# Mutations at the interface of a minibinder and an RCC1 repeat-containing protein

The target is an RCC1 repeat-containing protein from a Gemmatimonadota bacterium.

Target sequence: MPVAPDLSFTTVSAGSGHTCGVTTGGAAYCSGANGSGQLGDGTTTAHGSAEPVAGGLTFSTIDVGLAFTCGVTTGGSAYCWGNNASGQLGDGTTTARTSPVPVAGGLAFAVVRTGWTHACGVTTGGAAYCWGENRHGELGNGTTTSSSTPVQVVQ

Starting binder sequence: QNYAEILLKKYGISANQYLDLYIIVSELAKRYDEKEAEKIFKDIIKKQYPEFKDKSAEIFKNLYKEVKQ

Predicted starting complex, target first:
Amino acid sequence: MPVAPDLSFTTVSAGSGHTCGVTTGGAAYCSGANGSGQLGDGTTTAHGSAEPVAGGLTFSTIDVGLAFTCGVTTGGSAYCWGNNASGQLGDGTTTARTSPVPVAGGLAFAVVRTGWTHACGVTTGGAAYCWGENRHGELGNGTTTSSSTPVQVVQ
Amino acid sequence: QNYAEILLKKYGISANQYLDLYIIVSELAKRYDEKEAEKIFKDIIKKQYPEFKDKSAEIFKNLYKEVKQ
């Protein structure tokens, strides 16, 4: 995120097509590819400079997948945006979103990380959940069925 | 009980570290068989997570089991 010199970032996540960061004040900014809405600015227009993520949310962390993005708010709620063809936004749908949408299920996350087309998080209680693409067992739930809502990783 | 709790207690790894390692293994499992995925995983750990290099085989075995169960 060096293209925004007036901003001080606490975290930055860089993917193959887009980059996002969270400022010291908790605002998220993204730049790069946006054909699936992965910048979260309400558009599908690519930007070479950091653009604010819509919705006024205050994030503690952010992570970028192939063509989607997830973040955790300071209150522990996960939001995702961008490509959703595999359910990787975790919002109960497979509809792409150009602005942050809450991950379903009401879980409080300490951290969320993204793969290319799936995401996983650890709750404040220490349980792991994943959502999105599962054709290779990515969600760790004993199935190979993709899920548009969080499912618990099981032993 | 899930493996994240076990890893946090047994190895002293953070939730961030658990998820990073889990995501790496899940992505490798898409592309490679178990033996090749373990080989690549060990190289990644050696370069990017050297603090875990002596435990990389055990970590891979447990995370791969979570993915392929």

All structures and binding outcomes described here come from prediction, and none has been measured.

## The central helix and the chain ends

The first candidate carries Lys9Ser + Tyr22Arg + Ser26Phe, and computed binding goes down from the starting design. Originally, binder Tyr22 rests against target Cys120 and Cys130 and hydrogen-bonds to the backbone of Glu138 and Gly140, while binder Ser26 bonds to target His118. Lys9 has no stable contact. Added charge and bulk may disturb this fit, but the mutant cannot be placed reliably on the target.

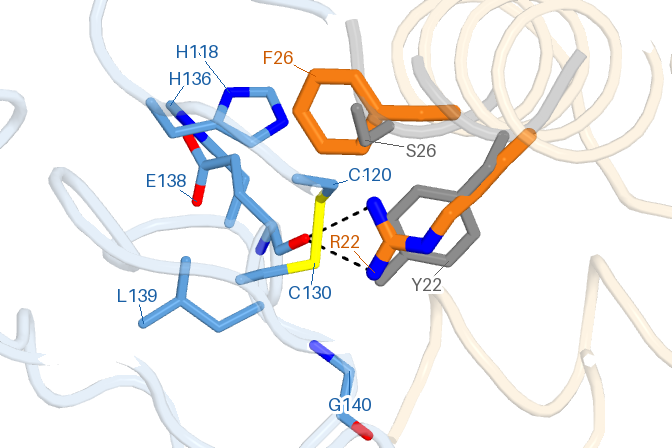
Tyr22Arg + Ser26Phe near target His118, Cys120 and Cys130, with old side chains gray, new ones orange and target residues blue. Dashes in these pictures mark polar contacts in a single prediction; only those that persist from model to model count as bonds in the text.

With Asn2Asp + Ala29Gly, computed binding also falls. Binder Asn2 originally lies against target Ala127, and Ala29 grazes target His136. Glycine could loosen the binder's central helix, helix 2, and aspartate brings charge to a nonpolar neighbor, but the new binding arrangement is too uncertain to test either idea.

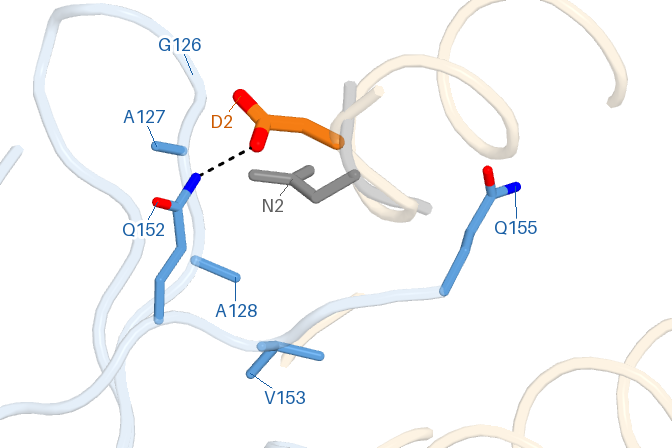
Asn2Asp beside target Gly126, Ala127 and Ala128.

Glu5Arg + Asp20Ile + Gln69Met sends computed binding far down. In the starting binder, Glu5 touches target Gly126, Asp20 forms a salt bridge with target Arg113, and Gln69 hydrogen-bonds to the target backbone at Gly140 and Val154. No dependable complex emerges, perhaps because the side chains of isoleucine and methionine cannot supply such polar links.

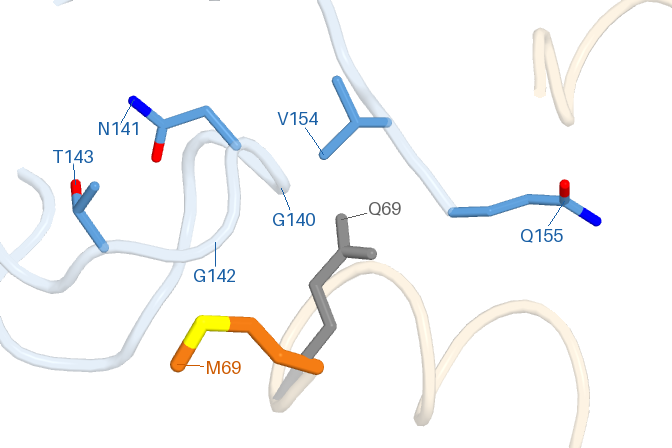
Gln69Met near target Gly140, Gly142 and Val154.

Glu5Gln + Glu66Ile raises computed binding greatly, making this candidate the best design so far. Binder Gln5 only skims target Gly125 and Gly126. Position 66 moves its contact from target Val153 to Gly140, and binder Gln69 loses its packing against target Val154. Removing negative charges beside uncharged surface plausibly makes that surface easier to cover, although neither mutation can be credited alone.

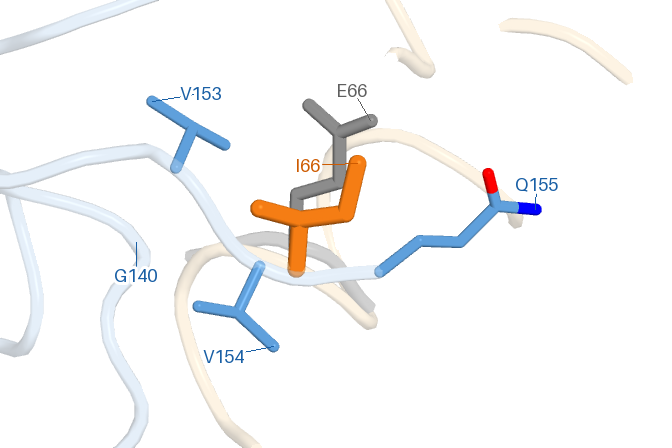
Glu66Ile beside target Gly140, Val153 and Gln155.

On this new background, Gln1Met + Tyr22Leu + Ser26Ala leaves computed binding about level and is not kept. Binder residue 1 stays marginal. Leu22 gives up the tyrosine's backbone hydrogen bonds and only brushes the target cysteines, while Ala26 loses the bond to target His118 but still meets Glu138. These hydrogen bonds therefore seem dispensable when the replacements are uncharged and no larger.

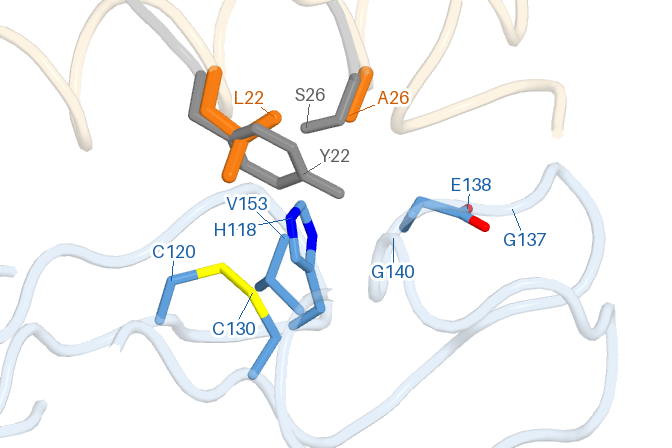
Tyr22Leu + Ser26Ala near target His118, Cys120, Cys130 and Glu138.

For Ile23Val + Glu27Leu, computed binding drops steeply. Binder Ile23 normally fits among target Thr114, Gly115, His118 and Cys120, and binder Glu27 hydrogen-bonds to the backbone of target Trp116. Valine may underfill the first site, and a leucine side chain cannot make that bond. Both remain inferences, since the mutant's placement is unresolved.

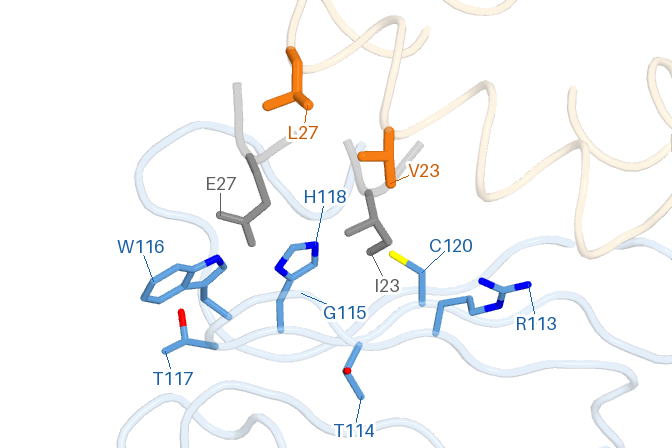
Ile23Val + Glu27Leu near target Thr114, Trp116, His118 and Cys120.

## The rim near target Val153, Trp116 and Gly137

Tyr3Pro + Val67Ile moves computed binding up, and both mutations are carried forward. Binder Tyr3 meets target Gln155, whereas proline reaches Val153 and Val154, and binder Asn2 gains a hydrogen bond to the backbone of target Gly126. Ile67 keeps the contact with target Gly137 using a larger side chain. Closer nonpolar packing at either site could explain the gain.

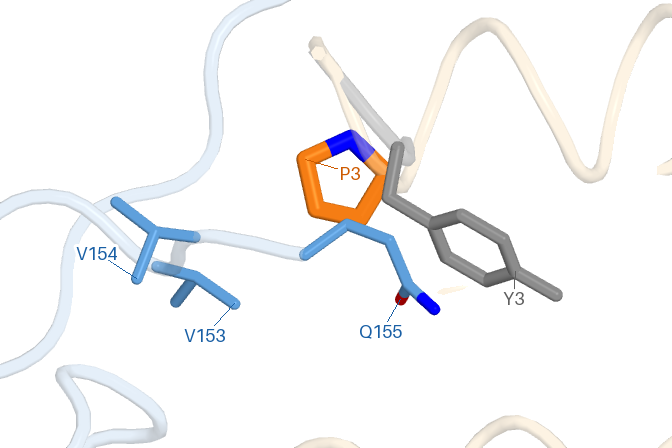
Tyr3Pro beside target Val153, Val154 and Gln155.

With Leu8Met + Ile13Leu + Arg31Tyr, computed binding goes up again, giving a new best design so far. Binder Met8 lightly reaches target Val122 and Gly126, Leu13 stays off the interface, and Tyr31 touches target Trp116 less than arginine does. Elsewhere, binder Ala4 gains contact with target Ala128, Tyr22 shifts its packing from target Glu138 to Val153, and Lys30 loses its bond to target Thr117. The helices may settle differently, but no single contact explains the result.

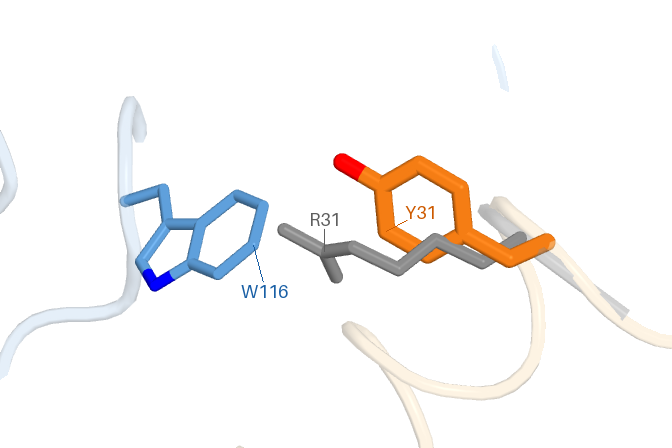
Arg31Tyr next to target Trp116.

Tyr31Pro + Ile67Lys lowers computed binding. Binder Pro31 loses the faint contact with target Trp116, and Lys67 only skirts the target's His136 to Glu138 loop, where isoleucine sits against Gly137. Binder Ile23 also slips from target Gly115 and His118. Proline may distort helix 2, and lysine may cover the loop less well than a branched nonpolar group.

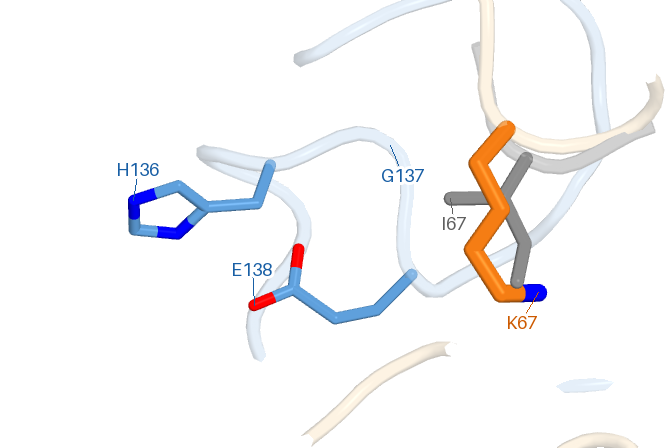
Ile67Lys beside target His136, Gly137 and Glu138.

## The strand surface around target Cys120 and Val122

Under Asn2Trp + Ala4Trp + Ile23His, computed binding falls sharply. Both tryptophans find contacts around target Ala127, and binder His23 hydrogen-bonds to target His118 and the Arg113 backbone. However, binder Leu19 loses target Val112, and Pro3 and Tyr22 both lose target Val153. The new contacts appear to come at the expense of the existing nonpolar fit.

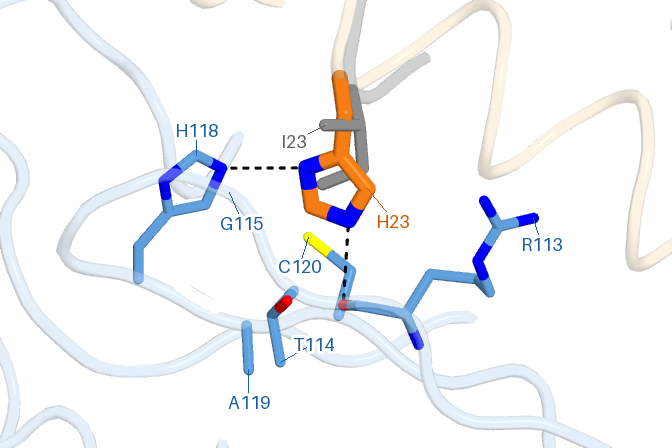
Ile23His among target Arg113, Thr114, His118 and Cys120.

Ala15Lys + Tyr31Phe makes little difference to computed binding and is not retained. Binder Lys15 preserves the contact with target Val122 and adds Ala110, while Phe31 leans on target Trp116. Both positions seem to have room for other side chains, with little to gain from added contact.

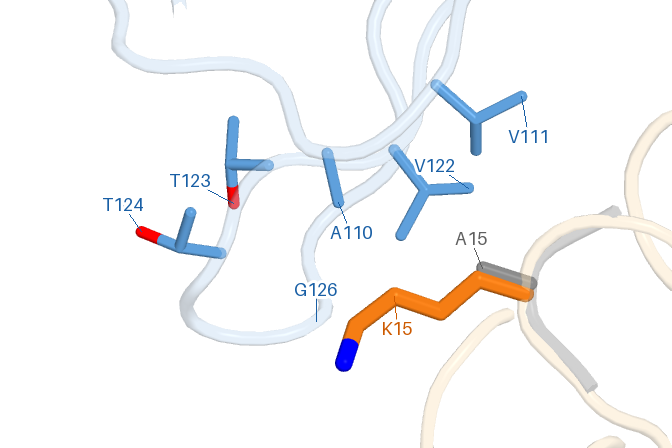
Ala15Lys near target Ala110 and Val122.

The candidate Ala4Met + Ile23Phe + Lys68Asp shows a large drop in computed binding. Binder Met4 spreads over more target surface, and Phe23 keeps the isoleucine's partners while adding target Arg113. Yet binder Leu19 parts from target Val112 and Gly121, and Tyr22 from target Val153, as though extra bulk props the binder away. Asp68 also loses the lysine's hydrogen bond to the backbone of target His136, so the cause may be shared.

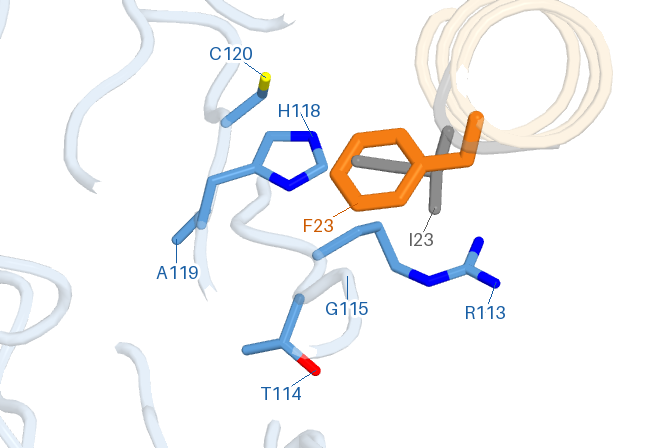
Ile23Phe among target Arg113, Gly115, His118 and Cys120.

Ala4Gly + Ile6Phe + Tyr22Arg likewise takes computed binding far down. Binder Gly4 loses target Ala128, and position 6 remains outside the interface. Arg22 hydrogen-bonds to the target backbone at Glu138 and Leu139 but abandons the ring's contacts with Cys120, Cys130 and Val153. Given the earlier tolerance of leucine, this patch probably prefers a nonpolar partner, although glycine may also weaken helix 1.

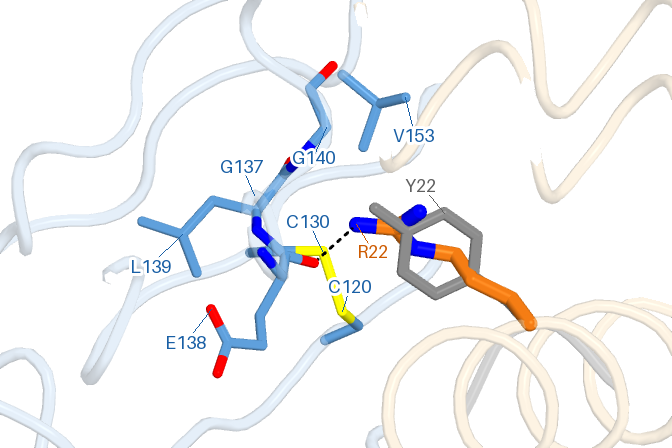
Tyr22Arg near target Cys120, Cys130, Glu138 and Leu139.

With Asn2Ser + Pro3Tyr, computed binding holds roughly steady, and the best design so far stands. Binder Ser2 bonds to the backbone of target Gly126 and touches Ala127. The restored Tyr3 keeps target Gln155 but lacks the proline's contacts with Val153 and Val154. Either serine compensates, or the earlier gain owes more to Val67Ile than to proline.

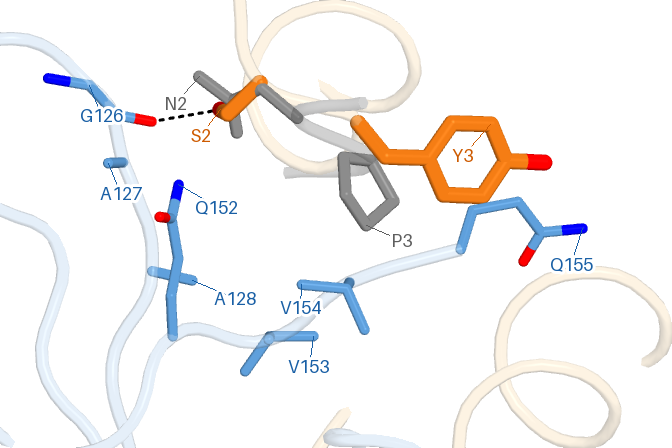
Asn2Ser + Pro3Tyr near target Gly126, Ala127, Val153 and Gln155.

Ala15Trp + Leu19Val + Ile23Leu cuts computed binding heavily. Binder Leu19 spans target Val111 to Arg113 and Cys120 to Val122, whereas the shorter valine misses Val111 and Val112. Leu23 trades target Gly115 for Arg113, and Trp15 adds target Ala110 and Thr124. All the replacements are hydrophobic, which suggests that this surface also demands a particular shape.

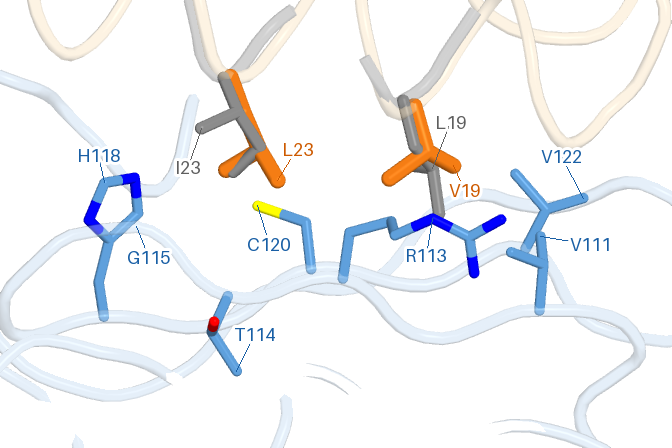
Leu19Val + Ile23Leu against target Val111, Arg113, Cys120 and Val122.

## Target Arg113 and the flanking loops

After Asp20Glu + Tyr31Trp + Ile67Ala, computed binding goes down. Binder Glu20 maintains the salt bridge to target Arg113, but Trp31 finds no lasting contact and Ala67 hardly reaches target Gly137. Binder Tyr22 also loses target Cys130 and Val153. Reduced cover at position 67 is a plausible cause, as with lysine there, though both candidates also alter position 31.

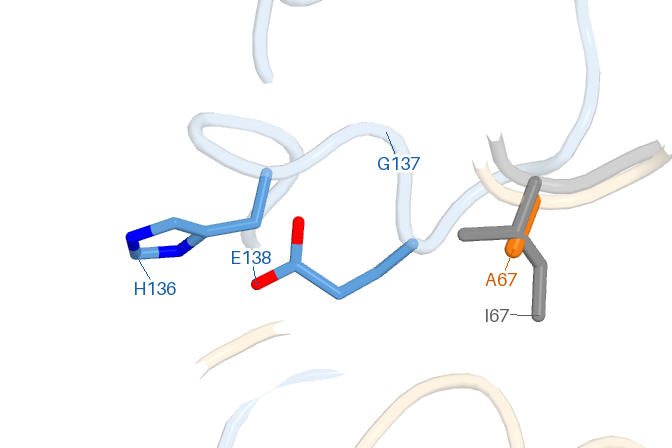
Ile67Ala beside target His136, Gly137 and Glu138.

Tyr18Lys + Lys30Gln brings a steep decline in computed binding. Binder Tyr18 lightly touches target Val122, Ala128 and Val153, and lysine keeps none of these contacts. Binder Pro3 and Tyr22 lose some packing too. Gln30 still lies against target His136 and Glu138 and hydrogen-bonds to the latter. The ring at position 18 may brace its neighbors, or positive charge near target Glu138 may matter.

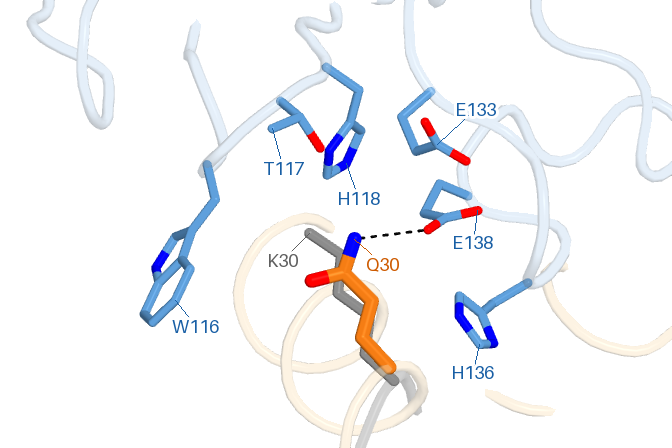
Lys30Gln near target Thr117, His136 and Glu138.

For Glu27Gln + Tyr31Gln, computed binding is essentially unchanged, and neither mutation is kept. Binder Gln27 preserves the hydrogen bond to the backbone of target Trp116 and adds one to His118, while Gln31 rests against target Trp116. Position 27 thus appears not to need a negative charge when its hydrogen bond survives.

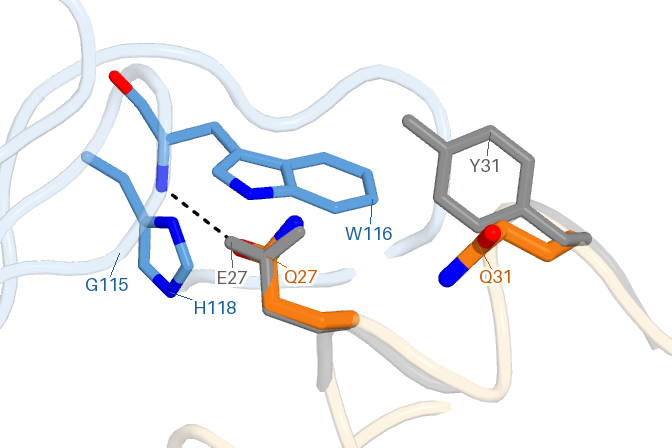
Glu27Gln + Tyr31Gln near target Gly115, Trp116 and His118.

Gln5Tyr + Gln69Thr pushes computed binding down. Binder Tyr5, like glutamine, scarcely meets target Gly126. Thr69 loses the hydrogen bonds to the target backbone at Gly140 and Val154, and binder Lys68 loses its bond to target His136. A less securely held C-terminus is the likelier explanation, although the mutations are not tested apart.

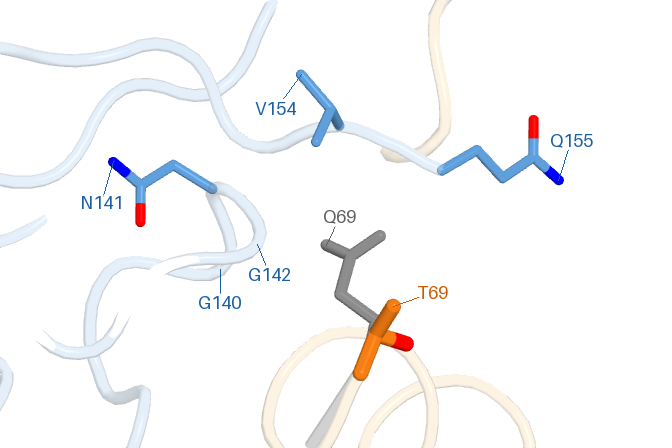
Gln69Thr near target Gly140, Gly142 and Val154.

## The interface as a whole

The best design overall combines Glu5Gln + Glu66Ile, Tyr3Pro + Val67Ile and Leu8Met + Ile13Leu + Arg31Tyr. Its computed binding is far above that of the starting design, and its interface is predicted with confidence.

Final binder sequence: QNPAQILMKKYGLSANQYLDLYIIVSELAKYYDEKEAEKIFKDIIKKQYPEFKDKSAEIFKNLYKIIKQ

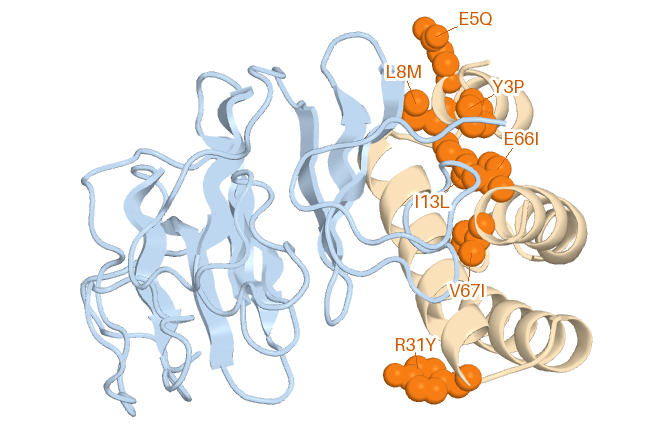
The final complex, with the target pale blue, the binder pale orange and side chains that differ from the start shown as orange spheres.

The predictions favor a binder whose helix 2 lays closely fitted, largely nonpolar side chains across the target strands: Leu19 over target Val111 and Val122, Ile23 by target His118 and Cys120, and tyrosine, or possibly leucine, at position 22. Around these they favor an acid at position 20 for target Arg113, glutamate or glutamine at 27 for the backbone of target Trp116, and retention of Tyr18 and Lys30. At the binder's C-terminus, they favor isoleucines at 66 and 67 against target Gly140 and Gly137, with Lys68 and Gln69 bonding to the target backbone.

Because every candidate combines mutations, these preferences are inferences. The changes to avoid, on the same evidence, are arginine at 22, shortening Leu19, reshaping Ile23, bulky residues at 4, helix-breaking residues in helix 2, and nonpolar replacements at 20, 27 or 69. Above all, the predictions favor preserving the central fit over adding contacts that displace it.